# Substitutions in a minibinder against an Acinetobacter flavodoxin domain-containing protein

The target is a flavodoxin domain-containing protein from Acinetobacter.

Target sequence: ALLFFAAPYIDQNAKPWLITYATQTGVAEQLAWSTATSLQEAHQPVQVKSVQQLTEADLQQHEQILFVISTYGTGEAPDLASNFAKKLLKTNLELQHVKYAVLALGSKEYPDTYCSFGHTVDEWLKNNGAKAFFDIIEVDNANPADIQNWNQALVKATKLDLHAVNIEK

Starting binder: MRRPITAEEARELLRGAADALRRYGVRDAELYEQLKGAESTASLRYRLIFAANQLRRISPEAEEVFRRLVEEYDRYAQ

Here is the predicted structure of the unmutated complex.
């Protein structure tokens, strides 16, 4: 039909995106997949992995990476004490080829550890040479206004016509 | 706001998705992995849409089934 004009397609010149998430209640996972779908519908090739599935090869092979990171309770979570936190964040990598952004989820009910793991990830990326698309964006208890900051930052950084990222809760 | 779908409803949708991939000969291991997950339903709608978009280039027949599964999700969630 209208393959060359109107049909959905992947932009052959677009570099692949990697979106990775650390979640306990599913909120970060939902936001990661919603972000992935928005980018995909803007014709971007996208891959999604939980941080438990993330490898050094993933970080070496992708030039555009989005991290959606929950901080659990007092700043810890079972997932974060496992492979990602114990292995990857303890390594030194050369990530000068990586552009990234961090969406950090937390709760101001825990002010001493608010979004602390997201900040840990952000600091690790910077220390390994990665360049942020924009400053870390914090979300308090999945607040819709905070999530809209993510939507706006992504549009500004990518110049893409992205569908708004939302959460169904 | 919609209601969360039940675990049984999610399993039914995921079973339908897997059946479609098998029926139409889709062998993409990454697509199968994208459909696995906790019985938490929060990301399922987006995962089905994401997979349907990928299927457009692989199997339009499977894509059509996935789009119908998204509609079914919406009927469950109303």
């Amino acid at each position: 039909a209208l393959l060359f004009f109107a049909a959905p397609y992947i932009d052959q010149n677009a570099k692949p995106w990697l979106i990775t998430y650390a979640t306990q209640t599913g909120v970060a996972e939902q936001l990661a997949w919603s972000t992935a779908t928005s980018l995909q519908e803007a014709h971007q090739p996208v891959q999604v992995k939980s941080v438990q599935q993330l490898t050094e090869a993933d970080l070496q092979q992708h030039e555009q990476i989005l991290f959606v990171i929950s901080t659990y309770g007092t700043g810890e979570a079972p997932d974060l004490a496992s492979n990602f936190a114990k292995k990857l964040l303890k390594t030194n990598l050369e990530l000068q080829h990586v552009k990234y952004a961090v969406l950090a989820l937390g709760s101001k009910e825990y002010p001493d550890t608010y979004c602390s793991f997201g900040h840990t990830v952000d600091e690790w990326l910077k220390n390994n040479g990665a360049k942020a698309f924009f400053d870390i964006i914090e979300v308090d208890n999945a607040n819709p206004a905070d999530i809209q900051n993510w939507n706006q930052a992504l549009v500004k950084a990518t110049k893409l016509d992205l569908h708004a990222v939302n959460i169904e809760k | 706001m919609r209601r969360p779908i039940t675990a049984e409803e999610a399993r039914e949708l995921l079973r339908g998705a897997a059946d479609a991939l098998r029926r139409y000969g889709v062998r993409d291991a990454e697509l199968y992995e994208q459909l696995k997950g906790a019985e938490s339903t929060a990301s399922l709608r987006y995962r089905l849409i994401f997979a349907a978009n990928q299927l457009r280039r692989i199997s339009p027949e499977a894509e059509e089934v996935f789009r119908r599964l998204v509609e079914e999700y919406d009927r469950y969630a109303q």

All structures and effects on binding described here are a model's predictions, with nothing measured in the laboratory.

## Tyr46Asp

Binder Tyr46, in helix 3, lies against target Gln30, Trp33 and Ser34 and makes a backbone hydrogen bond to Thr37. Replacing it with aspartate is computed to be neutral, so the starting design remains the running best. Asp46 loses Gln30 but keeps the other contacts, which suggests that the ring is dispensable at this stage.

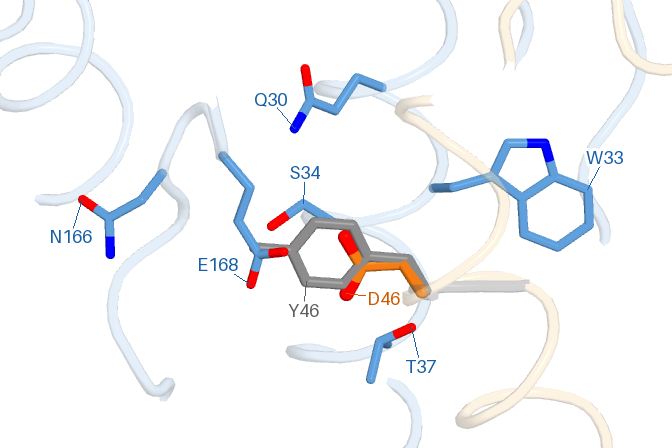
Tyr46Asp beside target Gln30, Trp33, Ser34 and Thr37, with the old side chain gray, the new one orange and target residues blue. Throughout, dashed lines are the polar contacts of just the one model drawn; the text goes by what most predictions agree on, which may be fewer bonds.

## Arg47Trp/Arg57Trp

Binder Arg47, in helix 3, rests on target Trp33, while the loop residue Arg57 meets target Ile10. This candidate is predicted to destabilize the complex and is dropped. Trp47 still touches Trp33, and Trp57 shifts to target Ala6, Pro8 and Tyr9, but binder Ser43 loses its hydrogen bond to target Glu29. Either the added bulk or the loss of positive charge near that glutamate could be responsible.

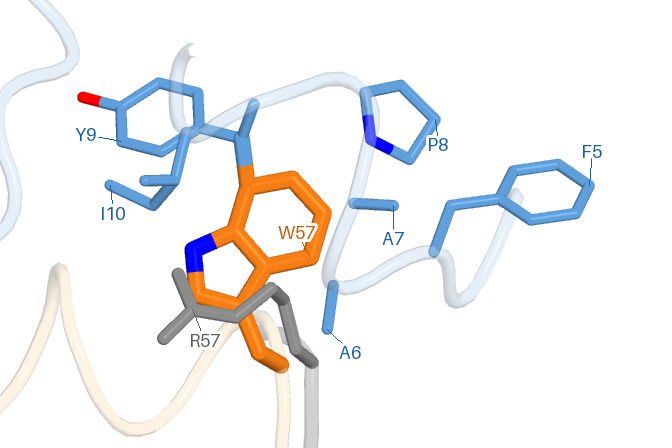
Arg57Trp alongside the target segment from Phe5 to Ile10.

## Arg2Asn/Arg57Ile

Binder Arg2 forms a salt bridge with target Glu168, and Arg57 contacts target Ile10. Changing both leaves predicted binding about where it was, and neither substitution is kept. Asn2 only grazes target Glu168 and Lys169, while Ile57 settles on target Pro8. The salt bridge seems worth little, as is common for exposed ion pairs.

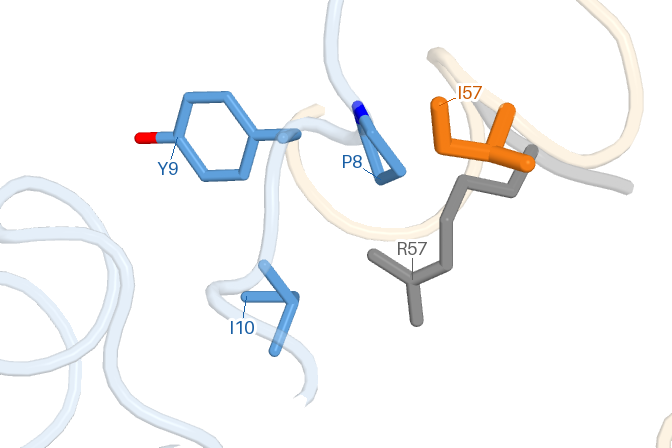
Arg57Ile near target Pro8, Tyr9 and Ile10.

## Gln34Tyr/Ile49Asn

Binder Gln34, in helix 2, leans on target Trp33, and Ile49, in helix 3, covers target Thr37. The pair of substitutions is computed to be strongly unfavorable and is discarded. Tyr34 stays on Trp33, but Asn49 makes only glancing contact with target Thr37 and Glu41. Trading a branched hydrocarbon for an amide plausibly costs nonpolar packing, although the tyrosine may share the blame.

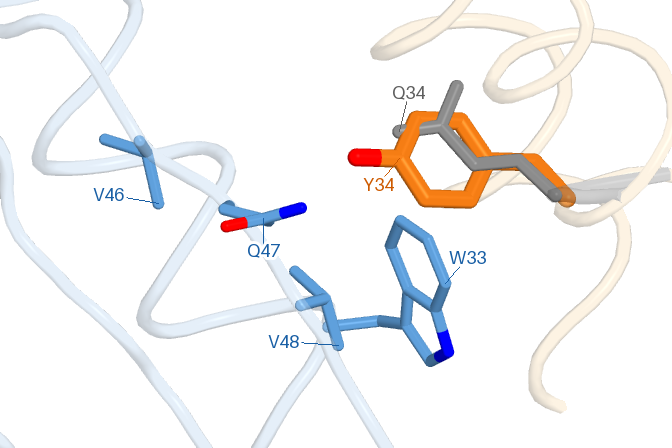
Gln34Tyr with target Trp33, Val46, Gln47 and Val48.

## Pro4Glu/Thr41Phe/Arg57Gly

Of these binder loop residues, only Arg57 has a steady partner, target Ile10. The candidate is predicted to stabilize the complex and becomes the running best. None of the new residues holds a contact with the target, but binder Ser40, next to Phe41, gains a hydrogen bond to target Glu29. A change in loop conformation may be the reason, though no single substitution can be credited.

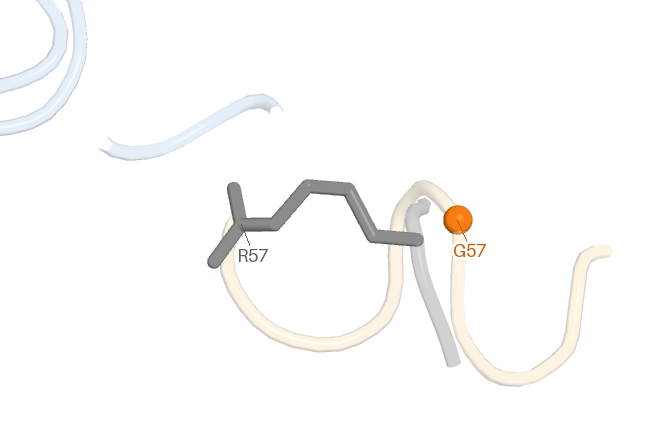
Arg57Gly, with the old binder laid onto the new pose and no target residue close enough to draw.

## Arg47Asp/Asn53Ile

In the running best, binder Arg47 pairs with target Glu29 and lies on Trp33. Binder Asn53 touches target Tyr9 and hydrogen-bonds to Gln40 and Glu41. These substitutions are computed to be highly unfavorable and are rejected. The model cannot place the binder reliably, so any explanation rests on the earlier structure: aspartate would put a negative charge by Glu29, and isoleucine cannot make asparagine's side-chain hydrogen bonds.

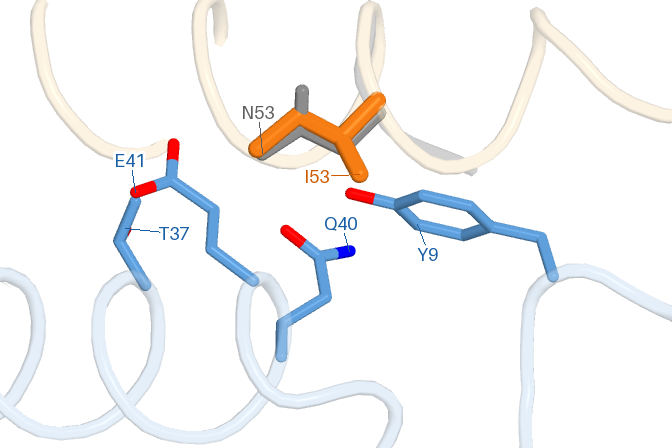
Asn53Ile laid onto the earlier design's pose, with target Tyr9, Thr37, Gln40 and Glu41.

## Gln54Tyr/Ser59Asn

Binder Gln54, in helix 3, just brushes target Gln40, and the loop residue Ser59 has no lasting contact. This pair is computed to be favorable and joins the running best. Tyr54 only skims target Ile10 and Gln40, and Asn59 finds no partner. The gains lie elsewhere: binder Tyr46 packs against target Thr37, Ile58 reaches target Pro8, and Arg56 forms a backbone-to-backbone hydrogen bond with target Tyr9. The end of helix 3 and the following loop probably sit better against the target.

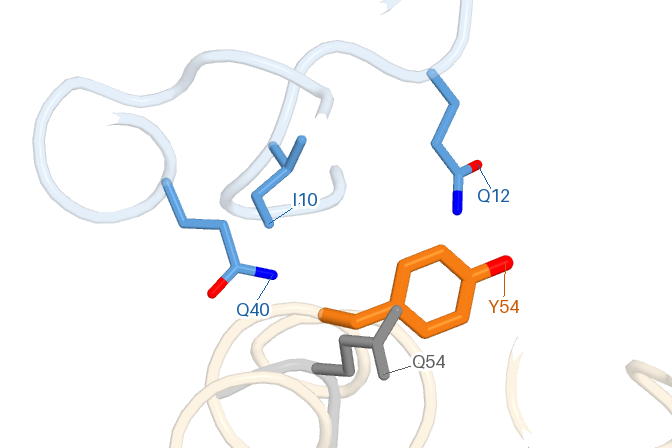
Gln54Tyr near target Ile10, Gln12 and Gln40.

## Glu4Ala/Tyr54Gln

Binder Glu4 has no steady target contact, and Tyr54 sits at the fringe of target Ile10 and Gln40. The predicted effect is negligible, so Glu4 and Tyr54 stay. The restored Gln54 hydrogen-bonds to Gln40, and binder Arg45 gains a salt bridge to target Glu168. The preceding improvement therefore seems not to depend on the tyrosine ring, although these new bonds could be compensating.

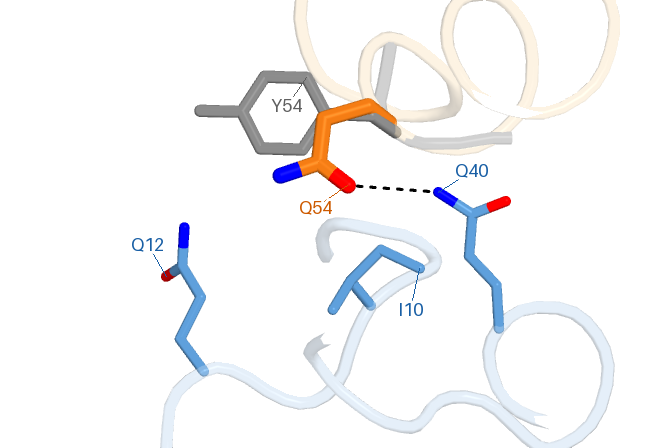
Tyr54Gln near target Ile10, Gln12 and Gln40.

## Arg68Glu

Binder Arg68, in helix 4, makes no persistent contact with the target. Reversing its charge is computed to be neutral, and the running best stands. Glu68 has no partner either, as expected for a position away from the interface.

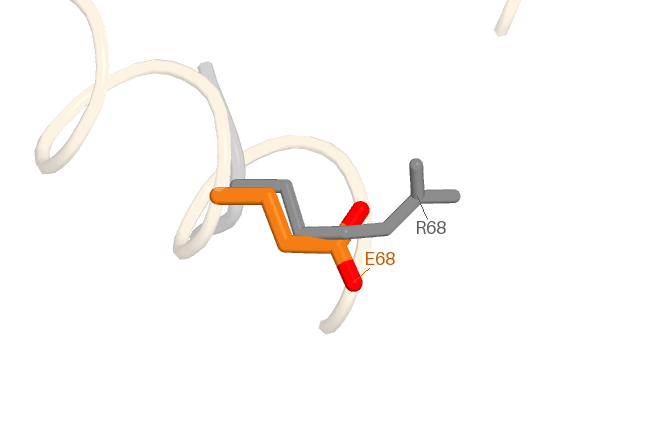
Arg68Glu, with no target residue close enough to draw.

## Arg2Gly

By now binder Arg2 only grazes target Glu168 and Lys169. Glycine is predicted neither to stabilize nor to destabilize the complex and is not adopted. Even the light contact disappears, so this side chain appears to contribute little.

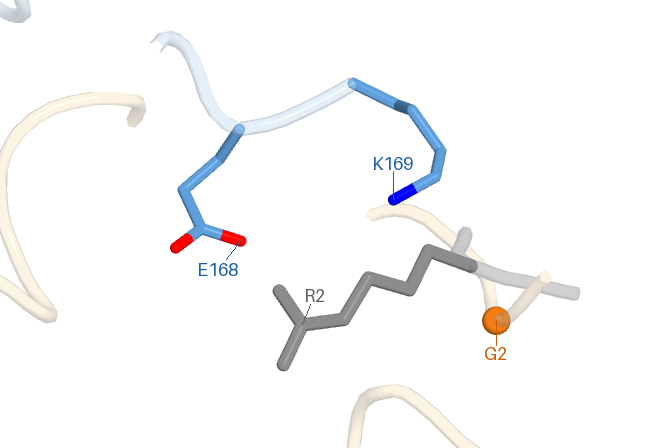
Arg2Gly beside target Glu168 and Lys169.

## Ser43Ala/Tyr46Met/Phe50Leu

Binder Ser43 hydrogen-bonds to target Glu29 and touches Trp33. Binder Tyr46 lies along target Trp33, Ser34 and Thr37 and hydrogen-bonds to the Asn166 backbone. Binder Phe50 nestles among target Trp33, Ala36, Gln40 and Val46. The candidate is predicted to destabilize the complex severely and is set aside. No trustworthy binding arrangement emerges. Removing the serine hydroxyl and both aromatic rings probably strips too much from around Trp33, but the individual costs are unknown.

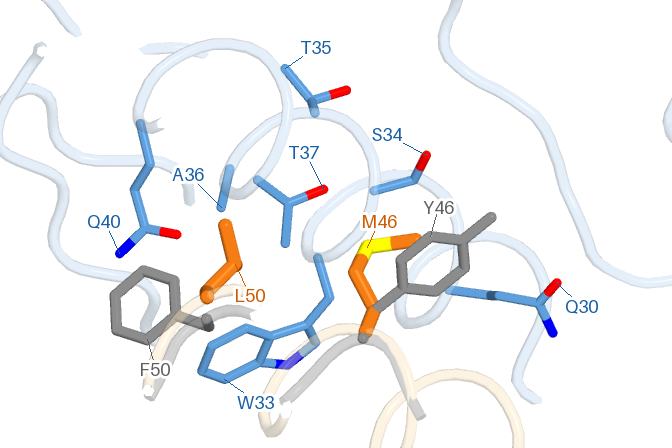
Phe50Leu and Tyr46Met laid onto the earlier design's pose, with target residues including Trp33, Ser34, Ala36, Thr37 and Gln40.

## Arg2Tyr/Phe50Ile

Binder Arg2 lies loosely by target Glu168 and Lys169, while Phe50 spans target Trp33, Ala36, Gln40 and Val46. The combination is computed to be very unfavorable and is not retained. Tyr2 rests on Lys169, and Ile50 picks up target Thr37 but no longer reaches Val46. Binder Gln34 and Tyr54 gain contact with target Leu3, but the Ala42 hydrogen bond to target Gln30, the Tyr46 packing against Thr37 and the Arg56 backbone bond to Tyr9 all go. Since position 2 tolerates other changes, the shorter side chain at 50 is the likelier cause.

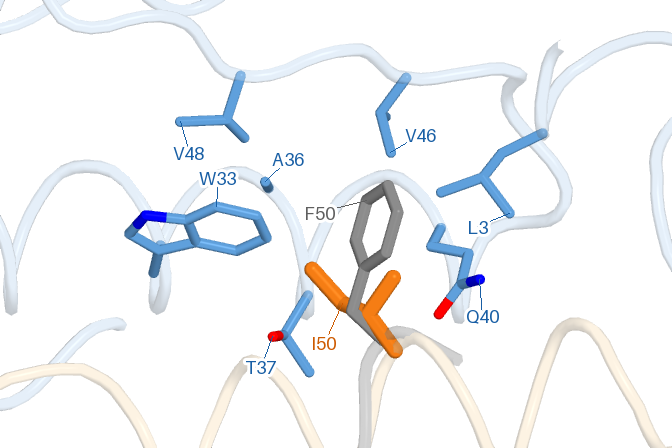
Phe50Ile among target Trp33, Ala36, Thr37, Gln40 and Val46.

## Lys36Phe

Binder Lys36, in helix 2, has no stable contact with the target. Phenylalanine here is predicted to stabilize the complex, giving a new running best. Phe36 makes no steady contact either, but binder Glu39 now packs against target Ser50. The benefit looks indirect, perhaps through positioning the loop after helix 2, and the contacts alone do not settle it.

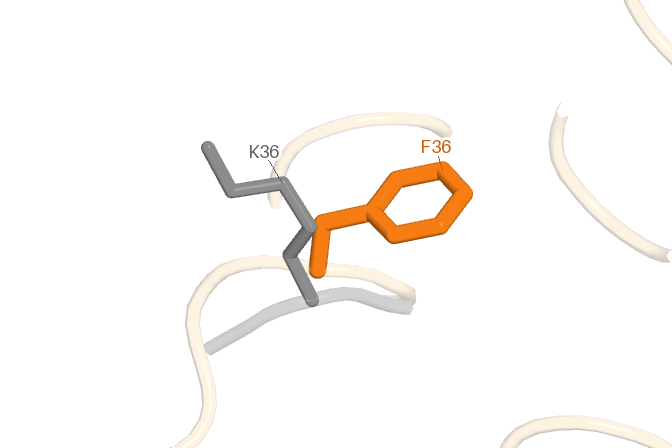
Lys36Phe, with no target residue near enough to be shown.

## Gln34Tyr/Arg56Phe

Binder Gln34 now touches target Trp33 and Gln47 and hydrogen-bonds to the Val48 backbone. Binder Arg56 lies against target Tyr9, bonded to it backbone to backbone. This candidate is computed to be unfavorable and is left behind. Tyr34 keeps the glutamine's contacts and adds packing against Val48, and binder Phe50 gains target Thr37. However, Phe56 leaves Tyr9 for target Ala7, binder Ile58 loses Pro8, and Glu39 loses Ser50. Loosening at both edges may explain the result. Tyr34 has now appeared in two poorer candidates, though never alone.

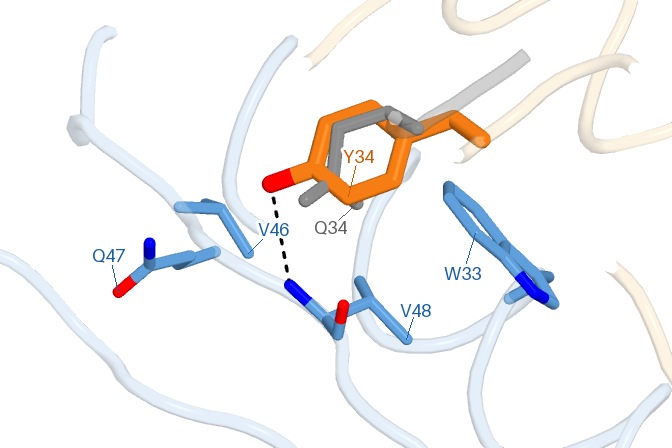
Gln34Tyr beside target Trp33, Val46, Gln47 and Val48.

## Ser40Thr

Binder Ser40 hydrogen-bonds to target Glu29 from the loop between helices 2 and 3. With threonine, computed binding is essentially unchanged, so serine stays. Thr40 keeps the bond and adds packing and a backbone bond to Glu29, as binder Glu39 also gains a backbone bond to it. Meanwhile binder Tyr73 loses its packing against target Glu168. Either small hydroxyl side chain seems to serve.

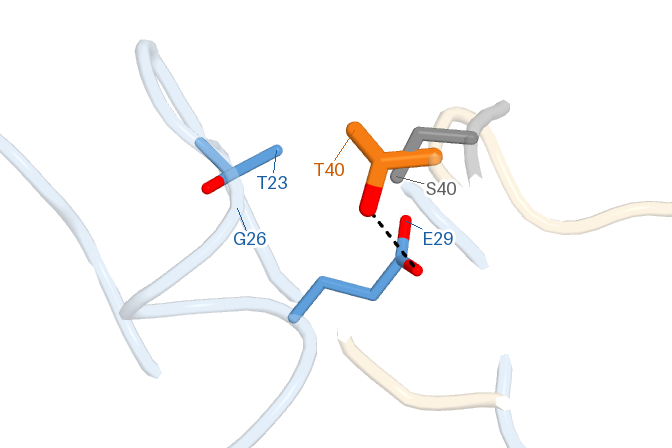
Ser40Thr with target Thr23, Gly26 and Glu29.

## Arg2Phe/Glu39Ala/Phe50Leu

Binder Arg2 is marginally in touch with target Glu168 and Lys169. Binder Glu39 hydrogen-bonds to target Ser50 and contacts Leu80, despite lying near the like-charged Glu29. Binder Phe50 sits against target Trp33, Ala36, Gln40 and Val46. Together the substitutions are predicted to destabilize the complex greatly, and they are not carried forward. Phe2 and Ala39 hold no contacts, Leu50 exchanges Ala36 and Val46 for Thr37, and binder Ile49 loses target Thr37. Again an aliphatic residue at 50 falls short of Val46, although losing the Glu39 contacts may also matter.

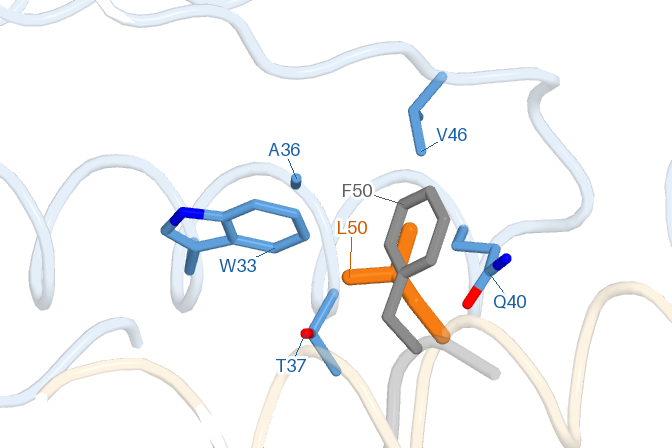
Phe50Leu among target Trp33, Ala36, Thr37, Gln40 and Val46.

## The resulting design

The best design overall is the Lys36Phe candidate, carrying Pro4Glu/Lys36Phe/Thr41Phe/Gln54Tyr/Arg57Gly/Ser59Asn. Its interface is confidently modelled, and it is computed to be far more favorable than the start.

Final binder: MRREITAEEARELLRGAADALRRYGVRDAELYEQLFGAESFASLRYRLIFAANYLRGINPEAEEVFRRLVEEYDRYAQ

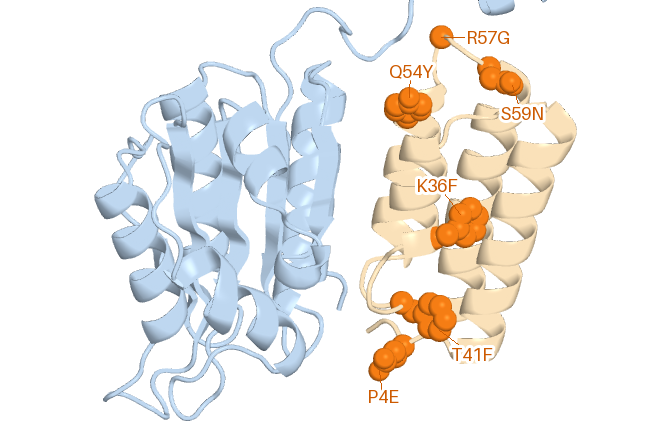
The whole final complex, with the target pale blue, the binder pale orange and side chains that differ from the start as orange spheres.

## What this target wants from a binder

The predictions favor a binder that covers the target helix bearing Trp33, Ala36, Thr37 and Gln40. At the center they favor phenylalanine at binder position 50, long enough to reach target Val46, with nonpolar Ile49 over Thr37. Binder Gln34, Tyr46 and Arg47 surround target Trp33, although position 46 tolerates aspartate in the starting design.

Around this core, the models prefer polar partners: serine or threonine at binder position 40, Ser43 and positively charged Arg47 toward target Glu29, Asn53 toward target Gln40 and Glu41, and Glu39 toward target Ser50. At the edge, they favor the binder's Arg56 backbone and Ile58 lying along target Pro8 and Tyr9.

The predictions argue against leucine or isoleucine at binder position 50, aspartate or tryptophan at 47, asparagine at 49, isoleucine at 53, tyrosine at 34 and phenylalanine at 56, with the caveat that each was tried only alongside other substitutions. Positions 2 and 68 appear to matter little. The retained substitutions themselves make little or no contact with the target, so the predicted gains seem to come from residues that help seat the existing interface.